# Redesigning a nanobody against a YbaB/EbfC family protein

The target was a YbaB/EbfC family DNA-binding protein.

Target sequence: MGREIDEAWIDEAVERYQRIEARLAELDRAARGVEVTVRSPDGLVEVVVTADGTVRDVRIQGKACTDAELSRAVRDAVVAAADAAAWARQKLHAETFGEYRPLT

Starting nanobody: QVQLVESGGALVQPGGSLRLSCAASGFEYPVAWTSWYRQAPGKEREWVAAIMSFRGHPSYEDSVKGRFTISRDDARNTVYLQMNSLKPEDTAVYYCARSAFSLYNADFYWGQGTQVTVSS

Structure prediction before any mutation:
């Protein structure tokens, strides 16, 4: 990095920045396409969530339960879904940047 | 290669206590939660308690609240179920279950079960 700032240096910096922007867009697109399904620990509720955190579906398994039991199952499933989405996005981020071939 | 092994089941008198253990190995992906289920003869398997993997929050079925406590030891990769004030209705085979994250499905993994008998 002892190189002077000139037009070539600026062009290379711009190209690198554009490459990073393209990778971020790719990550966002991939995250919207990756679905994770989680179930509450009691099996009453399933949540389908994308890696970007969008809830795609909520399924209730039709078993007899009280409102309190269903509320607990929903809370547990939502918490698990949030954790699953975060994990999936981190895995995609690592694939995009952490395990990707270095630009340099 | 994934394995869940329960232990601690025994014959006890009403009012007694037991601690069940669930030792896990071979999981490469994050686990959403670990649960205890039980199945009495001639009955369907029912959920008892769970502990969330990331936050450590416990959750209990109403009939065991205040009597059972779920806890974990991350260093040993083990989840415990402390059962106090045991009743004959608690007699069952107790199973450990886990759900590991998957990008395409949420698989449940089950242990082999440990027998708890509460009888005079």
């Amino acid at each position: 990095m002892g190189r002077e700032i000139d037009e070539a240096w600026i062009d290379e910096a711009v190209e690198r920045y554009q490459r990073i922007e393209a990778r971020l867009a790719e990550l966002d697109r991939a995250a919207r396409g990756v679905e994770v399904t989680v179930r509450s620990p009691d099996g009453l509720v399933e949540v389908v969530v994308t890696a970007d955190g969008t809830v795609r579906d909520v399924r209730i398994q039709g078993k007899a339960c009280t409102d309190a039991e269903l509320s607990r199952a929903v809370r547990d499933a939502v918490v698990a879904a949030a954790d699953a989405a975060a994990w999936a996005r981190q895995k995609l981020h690592a694939e995009t940047f952490g395990e990707y071939r270095p630009l340099t | 290669q994934v394995q869940l092994v329960e232990s601690g089941g025994a014959l006890v008198q009403p009012g007694g206590s037991l601690r069940l253990s669930c030792a896990a190995s071979g999981f490469e992906y994050p686990v959403a939660w670990t649960s205890w289920y039980r199945q009495a003869p001639g009955k369907e398997r029912e959920w008892v308690a769970a502990i969330m993997s990331f936050r450590g929050h416990p959750s209990y079925e109403d009939s065991v609240k205040g009597r059972f406590t779920i806890s974990r030891d991350d260093a040993r990769n083990t989840v415990y179920l402390q059962m106090n004030s045991l009743k004959p209705e608690d007699t069952a085979v107790y199973y450990c279950a886990r759900s590991a994250f998957s990008l395409y499905n949420a698989d449940f993994y089950w242990g082999q079960g440990t027998q708890v008998t509460v009888s005079s």

Every structure here, and every gain, loss or tie, was computed rather than measured.

## Round 1: L103R/F108W

Both substitutions fell in the binder's CDR3 loop (numbering is sequential along each chain). Leu103 had rested against the target's Trp87, and Phe108 against its Arg39.

By the model, the variant was less likely to bind, so the starting design remained the baseline. Arg103 only grazed the target's Glu35, while Trp108 settled on its Pro41. Losing a hydrophobic contact with Trp87 may have outweighed the packing gained elsewhere.

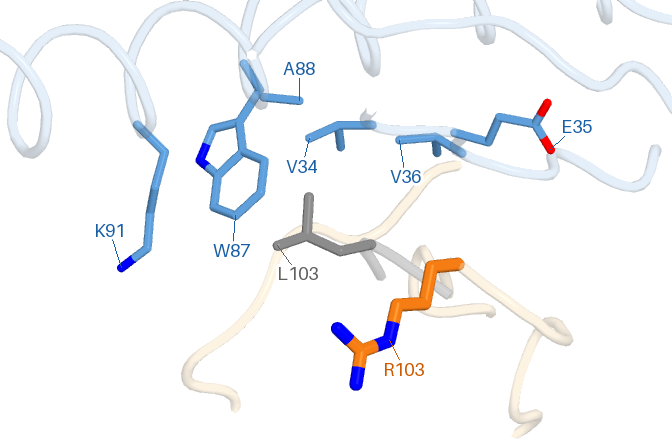
L103R near the target's Glu35, Trp87 and Lys91, with the old side chain gray, the new one orange and target residues blue. The close-ups each come from a single predicted structure, whose polar contacts are dashed; some don't hold up in repeat predictions, and the text doesn't count them.

## Round 2: S35D/S102R

Ser35 in CDR1 had lightly touched the target's Pro41, and Ser102 in CDR3 had brushed its Val36 and Trp87.

The model rated this pair far less likely to bind, and it was dropped. No reliable pose emerged, so the cause is uncertain, but larger, charged side chains may have been hard to fit so close to the target.

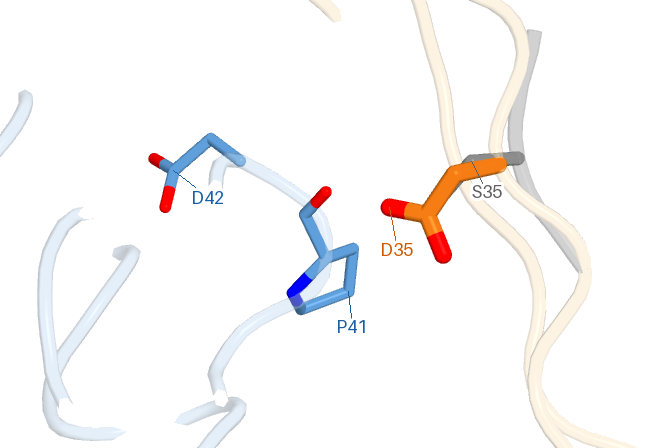
S35D, laid onto the baseline pose, beside the target's Pro41 and Asp42.

## Round 3: S35W/F54N

The binder's Ser35, next to the target's Pro41, became tryptophan. Phe54 in CDR2, which had leaned on the target's Asp83, became asparagine.

Binding was predicted to be far less likely, and the baseline stood. The model could not place the variant with confidence. Tryptophan may simply have been too bulky for the space a serine had occupied.

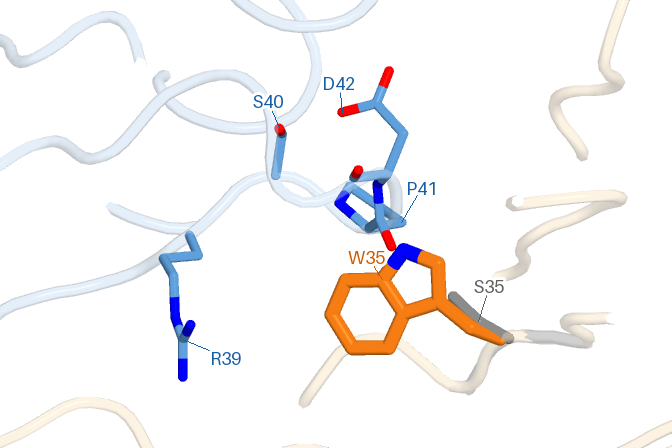
S35W, laid onto the baseline pose, with the target's Arg39 through Asp42.

## Round 4: F54S

This time the binder's Phe54 changed alone, putting serine where the ring had met the target's Asp83.

The variant was more likely to bind, by the model, and became the baseline. Ser54 formed a hydrogen bond with Asp83, and the binder's Ser59 gained packing against the target's Arg72. A carboxylate gets little from a nonpolar ring, so a hydroxyl was probably the better partner.

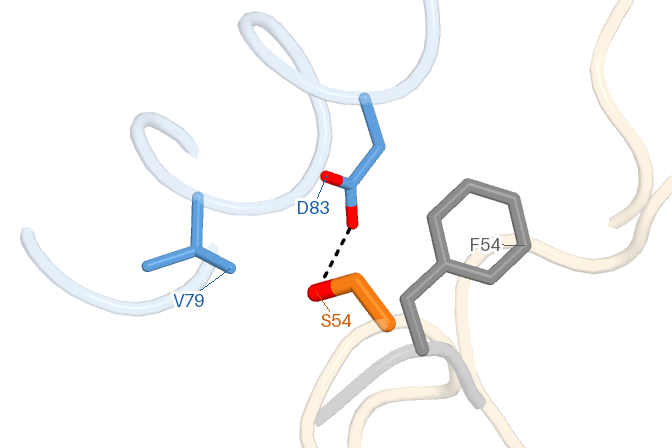
F54S beside the target's Val79 and Asp83.

## Round 5: W33V/F101L

Trp33 in CDR1 had hydrogen-bonded to the backbone of the target's Arg39 and covered its Ser40 and Pro41. Phe101 in CDR3 had lain against Asp83, Ala84 and Trp87 on a target helix.

This design came out far less likely to bind in the model and was discarded. It had no dependable pose. Smaller aliphatic side chains probably could not fill the space left by the rings, though the two effects could not be separated.

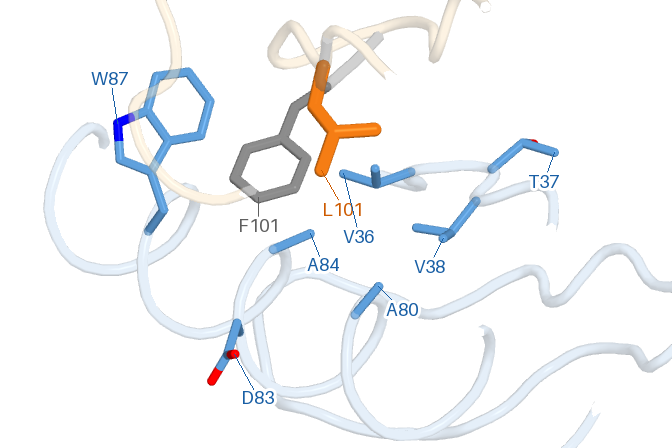
F101L among the target's Val38, Asp83, Ala84 and Trp87.

## Round 6: Y29Q/P58A

Tyr29 in CDR1 had contacted the target's Trp87, while Pro58 in CDR2 had only just reached its Arg75.

The predicted chance of binding hardly moved, and the baseline was kept. Gln29 retained a faint touch on Trp87, and Ala58 had no consistent partner. Neither original contact seemed to have contributed much.

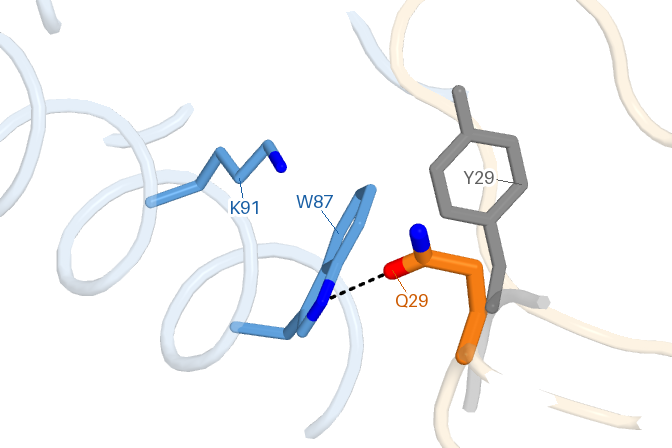
Y29Q near the target's Trp87 and Lys91.

## Round 7: Y29A/W33M

Two CDR1 rings were replaced: Tyr29, which had met the target's Trp87, and Trp33, which had held its Arg39–Pro41 stretch.

The model judged the result less likely to bind, and it was set aside. The pose shifted, with Met33 lying on the target's Asp76 and Val79 and Ala29 scarcely reaching Trp87. The binder's framework residues Tyr37 and Trp47 lost, respectively, a hydrogen bond and packing with Pro41. Since Tyr29 had seemed dispensable in round 6, losing Trp33 was the likelier cause.

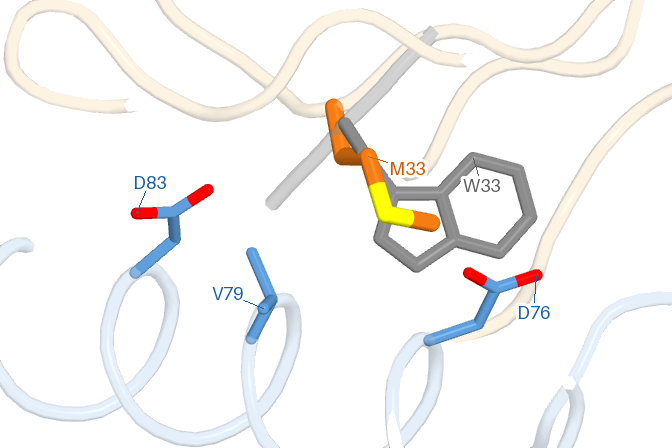
W33M with the target's Asp76, Val79 and Asp83, the old binder laid onto the new pose.

## Round 8: W33Y/S99Y

Tyrosine replaced both the binder's Trp33, on the target's Arg39–Pro41 stretch, and Ser99 in CDR3, which had made no lasting contact.

Together they made binding more likely, by the model, and both entered the baseline. Tyr33 hydrogen-bonded to the target backbone at Arg39 and Ser40, kept the Pro41 contact and reached Ala80. Tyr99 lay against the target's Val38 and Arg39 and also bonded to the Arg39 backbone. The pair probably helped by covering more of this strand and loop while satisfying exposed backbone groups.

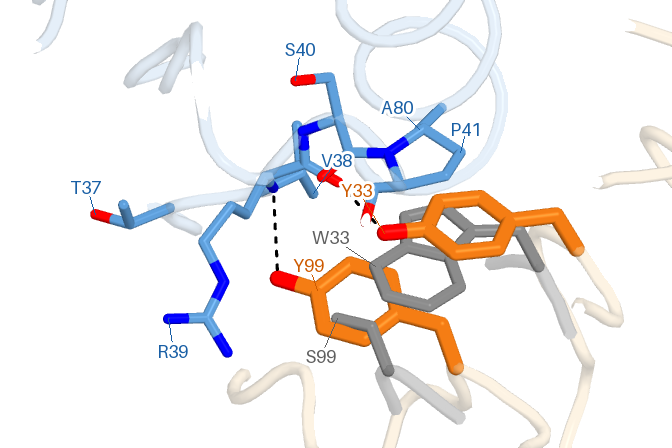
W33Y/S99Y along the target's Thr37 through Pro41, with Ala80.

## Round 9: M52K/Y99L

Met52 in CDR2 had nestled against the target's Asp76, Val79 and Ala80. The binder's Tyr99 had engaged the target strand at Val38 and Arg39.

The prediction was a design far less likely to bind, so neither substitution was kept. In a shifted pose, Leu99 moved to Ala80, Lys52 retained only Val79, and the binder's Tyr33 lost its bond to the Arg39 backbone. Either the missing ring or the new charge could have unseated the binder.

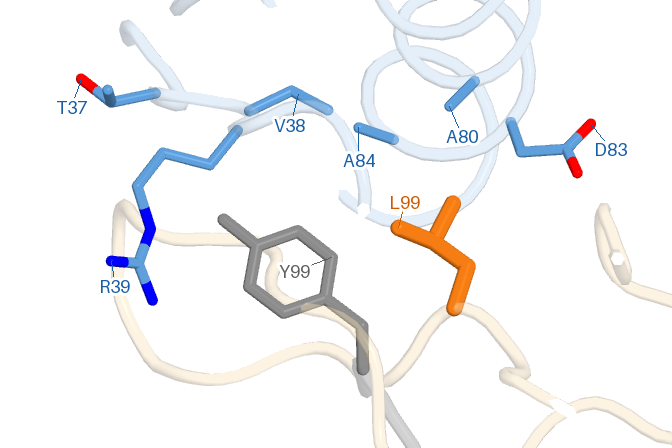
Y99L with the target's Val38, Arg39 and Ala80.

## Round 10: Y33V/F101V

Valine replaced the binder's Tyr33, which had bonded to the target backbone at Arg39 and Ser40, and Phe101, which had touched the target's Asp83, Ala84 and Trp87.

By the model, binding became far less likely, and the baseline stayed. As in round 5, no trustworthy pose was found, again suggesting that at least one of these rings anchored the interface.

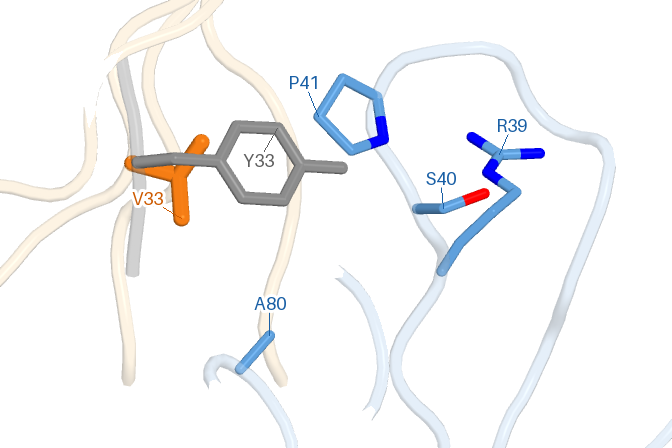
Y33V, laid onto the baseline pose, near the target's Arg39, Ser40, Pro41 and Ala80.

## Round 11: A32L/L103D

Ala32 in CDR1 had sat against the target's Ala80. Leu103 in CDR3 by now only skimmed the target's Trp87.

The model found this variant more likely to bind, making it the new baseline. Leu32 packed against the target's Asp83 and Ala84, and Asp103 formed a salt bridge with its Lys91. The binder's Phe101 left Asp83 and gained the target's Val36 and Ala88, while its Tyr104 bonded to the target's Leu92 backbone.

Fuller packing and complementary charge may both have contributed. The nearby lysine could also help explain the result with arginine at position 103 in round 1.

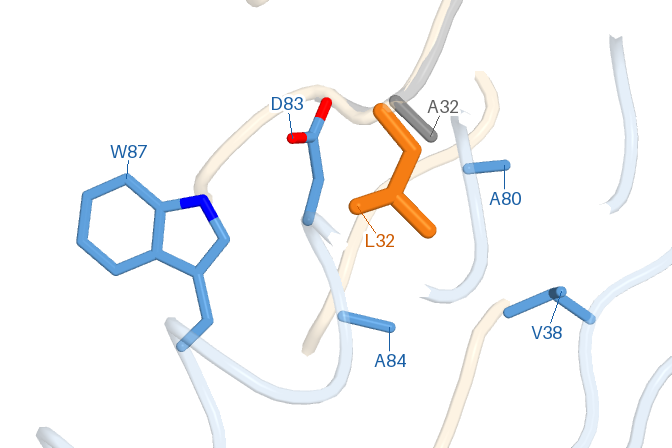
A32L among the target's Val38, Ala80, Asp83 and Ala84.

## Round 12: Y29F/M52L

The binder's Tyr29 no longer had a stable target contact, while its Met52 lay on the target's Asp76 and Val79.

The variant was about as likely to bind as the baseline, by the model, and was not adopted. Phe29 stayed unengaged and Leu52 reproduced methionine's contacts, suggesting that either medium-sized hydrophobic side chain could serve.

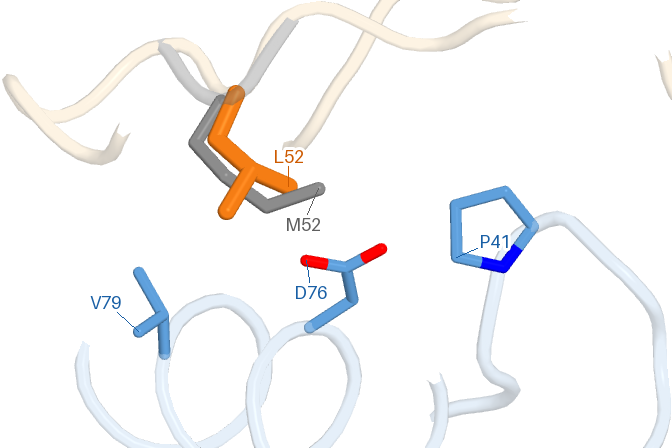
M52L beside the target's Pro41, Asp76 and Val79.

## Round 13: Y33K/S35I

In CDR1, Tyr33 had bonded to the target backbone at Arg39 and Ser40, and Ser35 had sat at the edge of the target's Pro41.

Modelled binding was far less likely, and the pair was rejected. There was no convincing pose to inspect. Lysine lacks tyrosine's flat packing surface, and isoleucine may have crowded position 35.

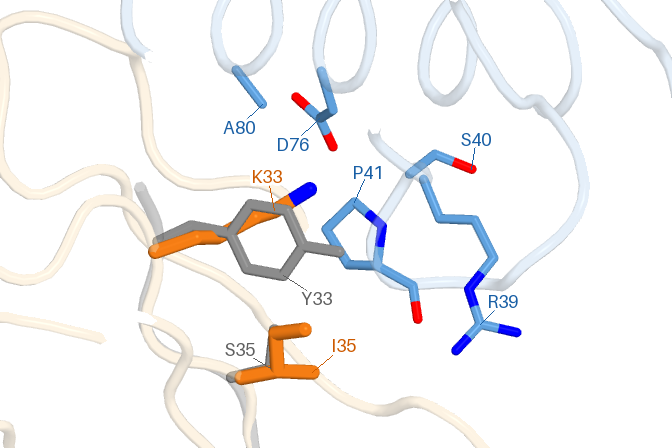
Y33K/S35I, laid onto the baseline pose, near the target's Arg39, Ser40 and Pro41.

## Round 14: S54G/Y99E

The binder's Ser54 had hydrogen-bonded to the target's Asp83, and its Tyr99 had covered the target's Val38 and Arg39.

These substitutions left the design less likely to bind, by the model, and were not carried forward. Gly54 lost the hydrogen bond, which may account for some of the decline. Glu99 kept tyrosine's contacts and added a salt bridge to Arg39, but that did not rescue the pair.

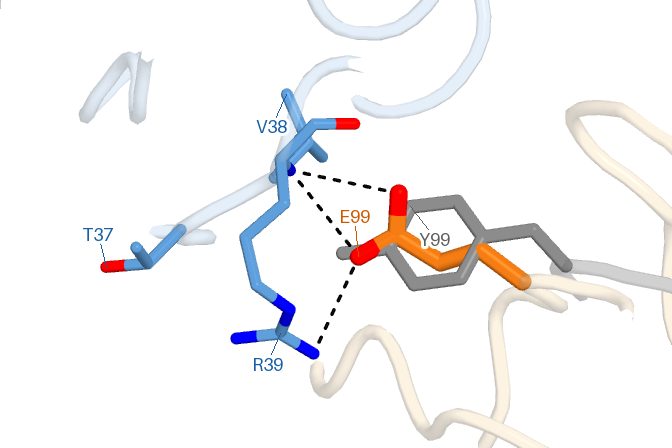
Y99E against the target's Thr37, Val38 and Arg39.

## Round 15: Y104I/F108Y

Tyr104 in CDR3 had been tucked among the target's Val34, Ala88, Lys91, Leu92 and Glu95, hydrogen-bonding to Glu95 and the Leu92 backbone. The binder's Phe108 had no persistent contact.

The model made this variant less likely to bind, leaving the baseline in place. Ile104 merely brushed the target's Val36 and Lys91, and Tyr108 its Arg39–Pro41 stretch. The likeliest cost was at position 104, where isoleucine had neither tyrosine's reach nor its hydroxyl.

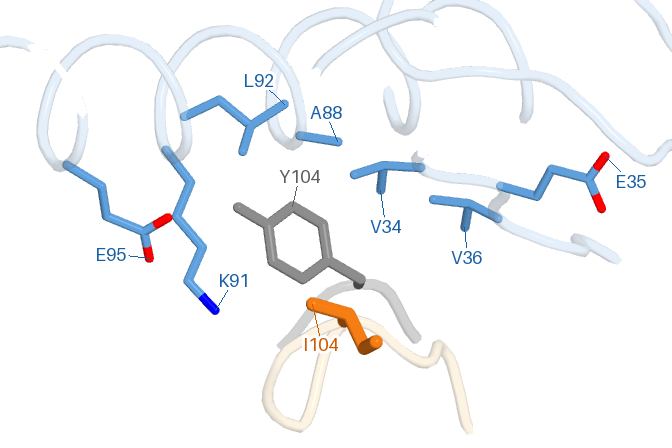
Y104I among the target's Val34, Ala88, Lys91, Leu92 and Glu95.

## Round 16: E28T

Glu28 in CDR1 had no regular partner on the target.

With threonine there, the design was neither more nor less likely to bind in the model, and the baseline held. Thr28 was equally unengaged, which probably explains why removing the charge mattered so little.

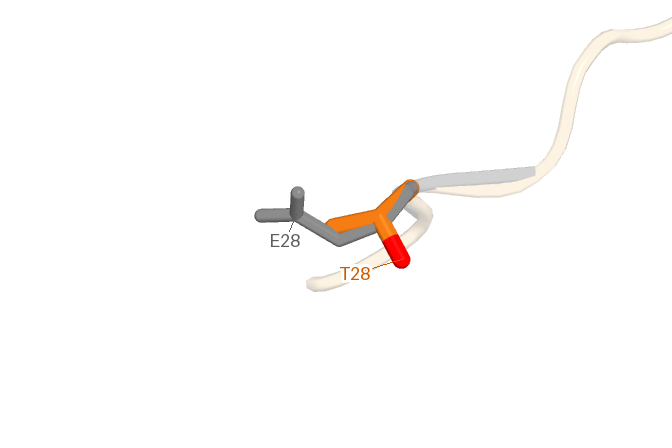
E28T, with no target residue close enough to be drawn.

## Round 17: Y99F

This substitution removed only the hydroxyl from the binder's Tyr99, which had lain on the target's Val38 and Arg39 and bonded to the Arg39 backbone.

The computed likelihood of binding was essentially unchanged, and tyrosine stayed. Phe99 kept the packing without the hydrogen bond, while the binder's Asp107 gained a salt bridge to Arg39. The ring seemed to matter more than the hydroxyl, although the new bridge may have compensated.

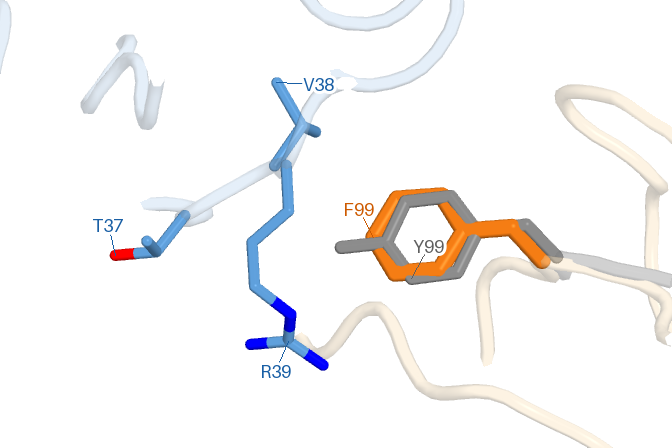
Y99F beside the target's Thr37, Val38 and Arg39.

## Round 18: H57S/Y99E

His57 in CDR2 had made glancing contact with the target's Arg75. The binder's Tyr99, on the target's Val38 and Arg39, again became glutamate.

By the model, the variant was less likely to bind, and it was dropped. Ser57 made no steady contact, and Glu99 again kept the packing and backbone bond while forming a salt bridge with Arg39. The contacts do not explain the decline, but two losses sharing Y99E suggest that glutamate was a poor replacement for the ring.

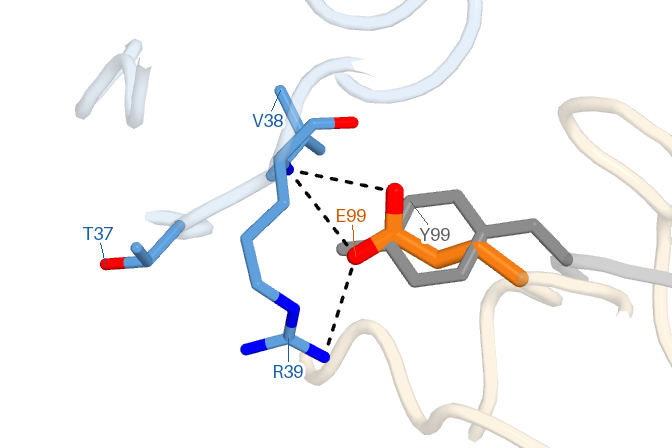
Y99E with the target's Thr37, Val38 and Arg39.

## The final design: A32L/W33Y/F54S/S99Y/L103D

The best design was the baseline from round 11, which also carried the substitutions from rounds 4 and 8. By the model, it was far more likely to bind than the starting nanobody, and its interface was predicted with confidence.

Final sequence: QVQLVESGGALVQPGGSLRLSCAASGFEYPVLYTSWYRQAPGKEREWVAAIMSSRGHPSYEDSVKGRFTISRDDARNTVYLQMNSLKPEDTAVYYCARYAFSDYNADFYWGQGTQVTVSS

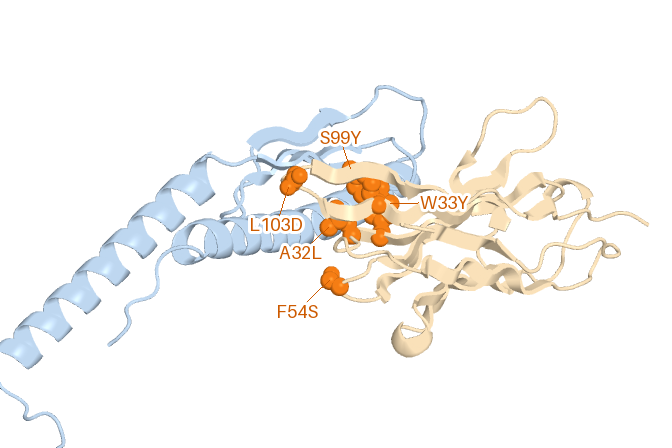
The final complex, with the target pale blue, the binder pale orange and the substituted side chains as orange spheres.

## What this target wants from a binder

Along the target's Val38–Pro41 stretch, the predictions favored aromatic binder residues: tyrosine at 33 to bond with the backbone, and tyrosine or phenylalanine at 99. The framework's Tyr37 and Trp47 also held Pro41, though neither was varied.

Along the target's helical face, they favored methionine or leucine at binder position 52 against Val79, and serine at 54 facing Asp83, the only gain traced to a single substitution. Leucine at 32 over the target's Ala84 and aspartate at 103 opposite its Lys91 were favored as a pair. The binder's Phe101 and Tyr104 supplied broad aromatic packing, with Tyr104 adding hydrogen bonds.

The predictions went against designs that removed the rings at binder positions 33, 99, 101 or 104, enlarged Ser35, or put a positive charge at 52, 102 or 103, although all of that evidence came from paired substitutions. Positions 28, 29 and 58 tolerated change but offered no predicted gain.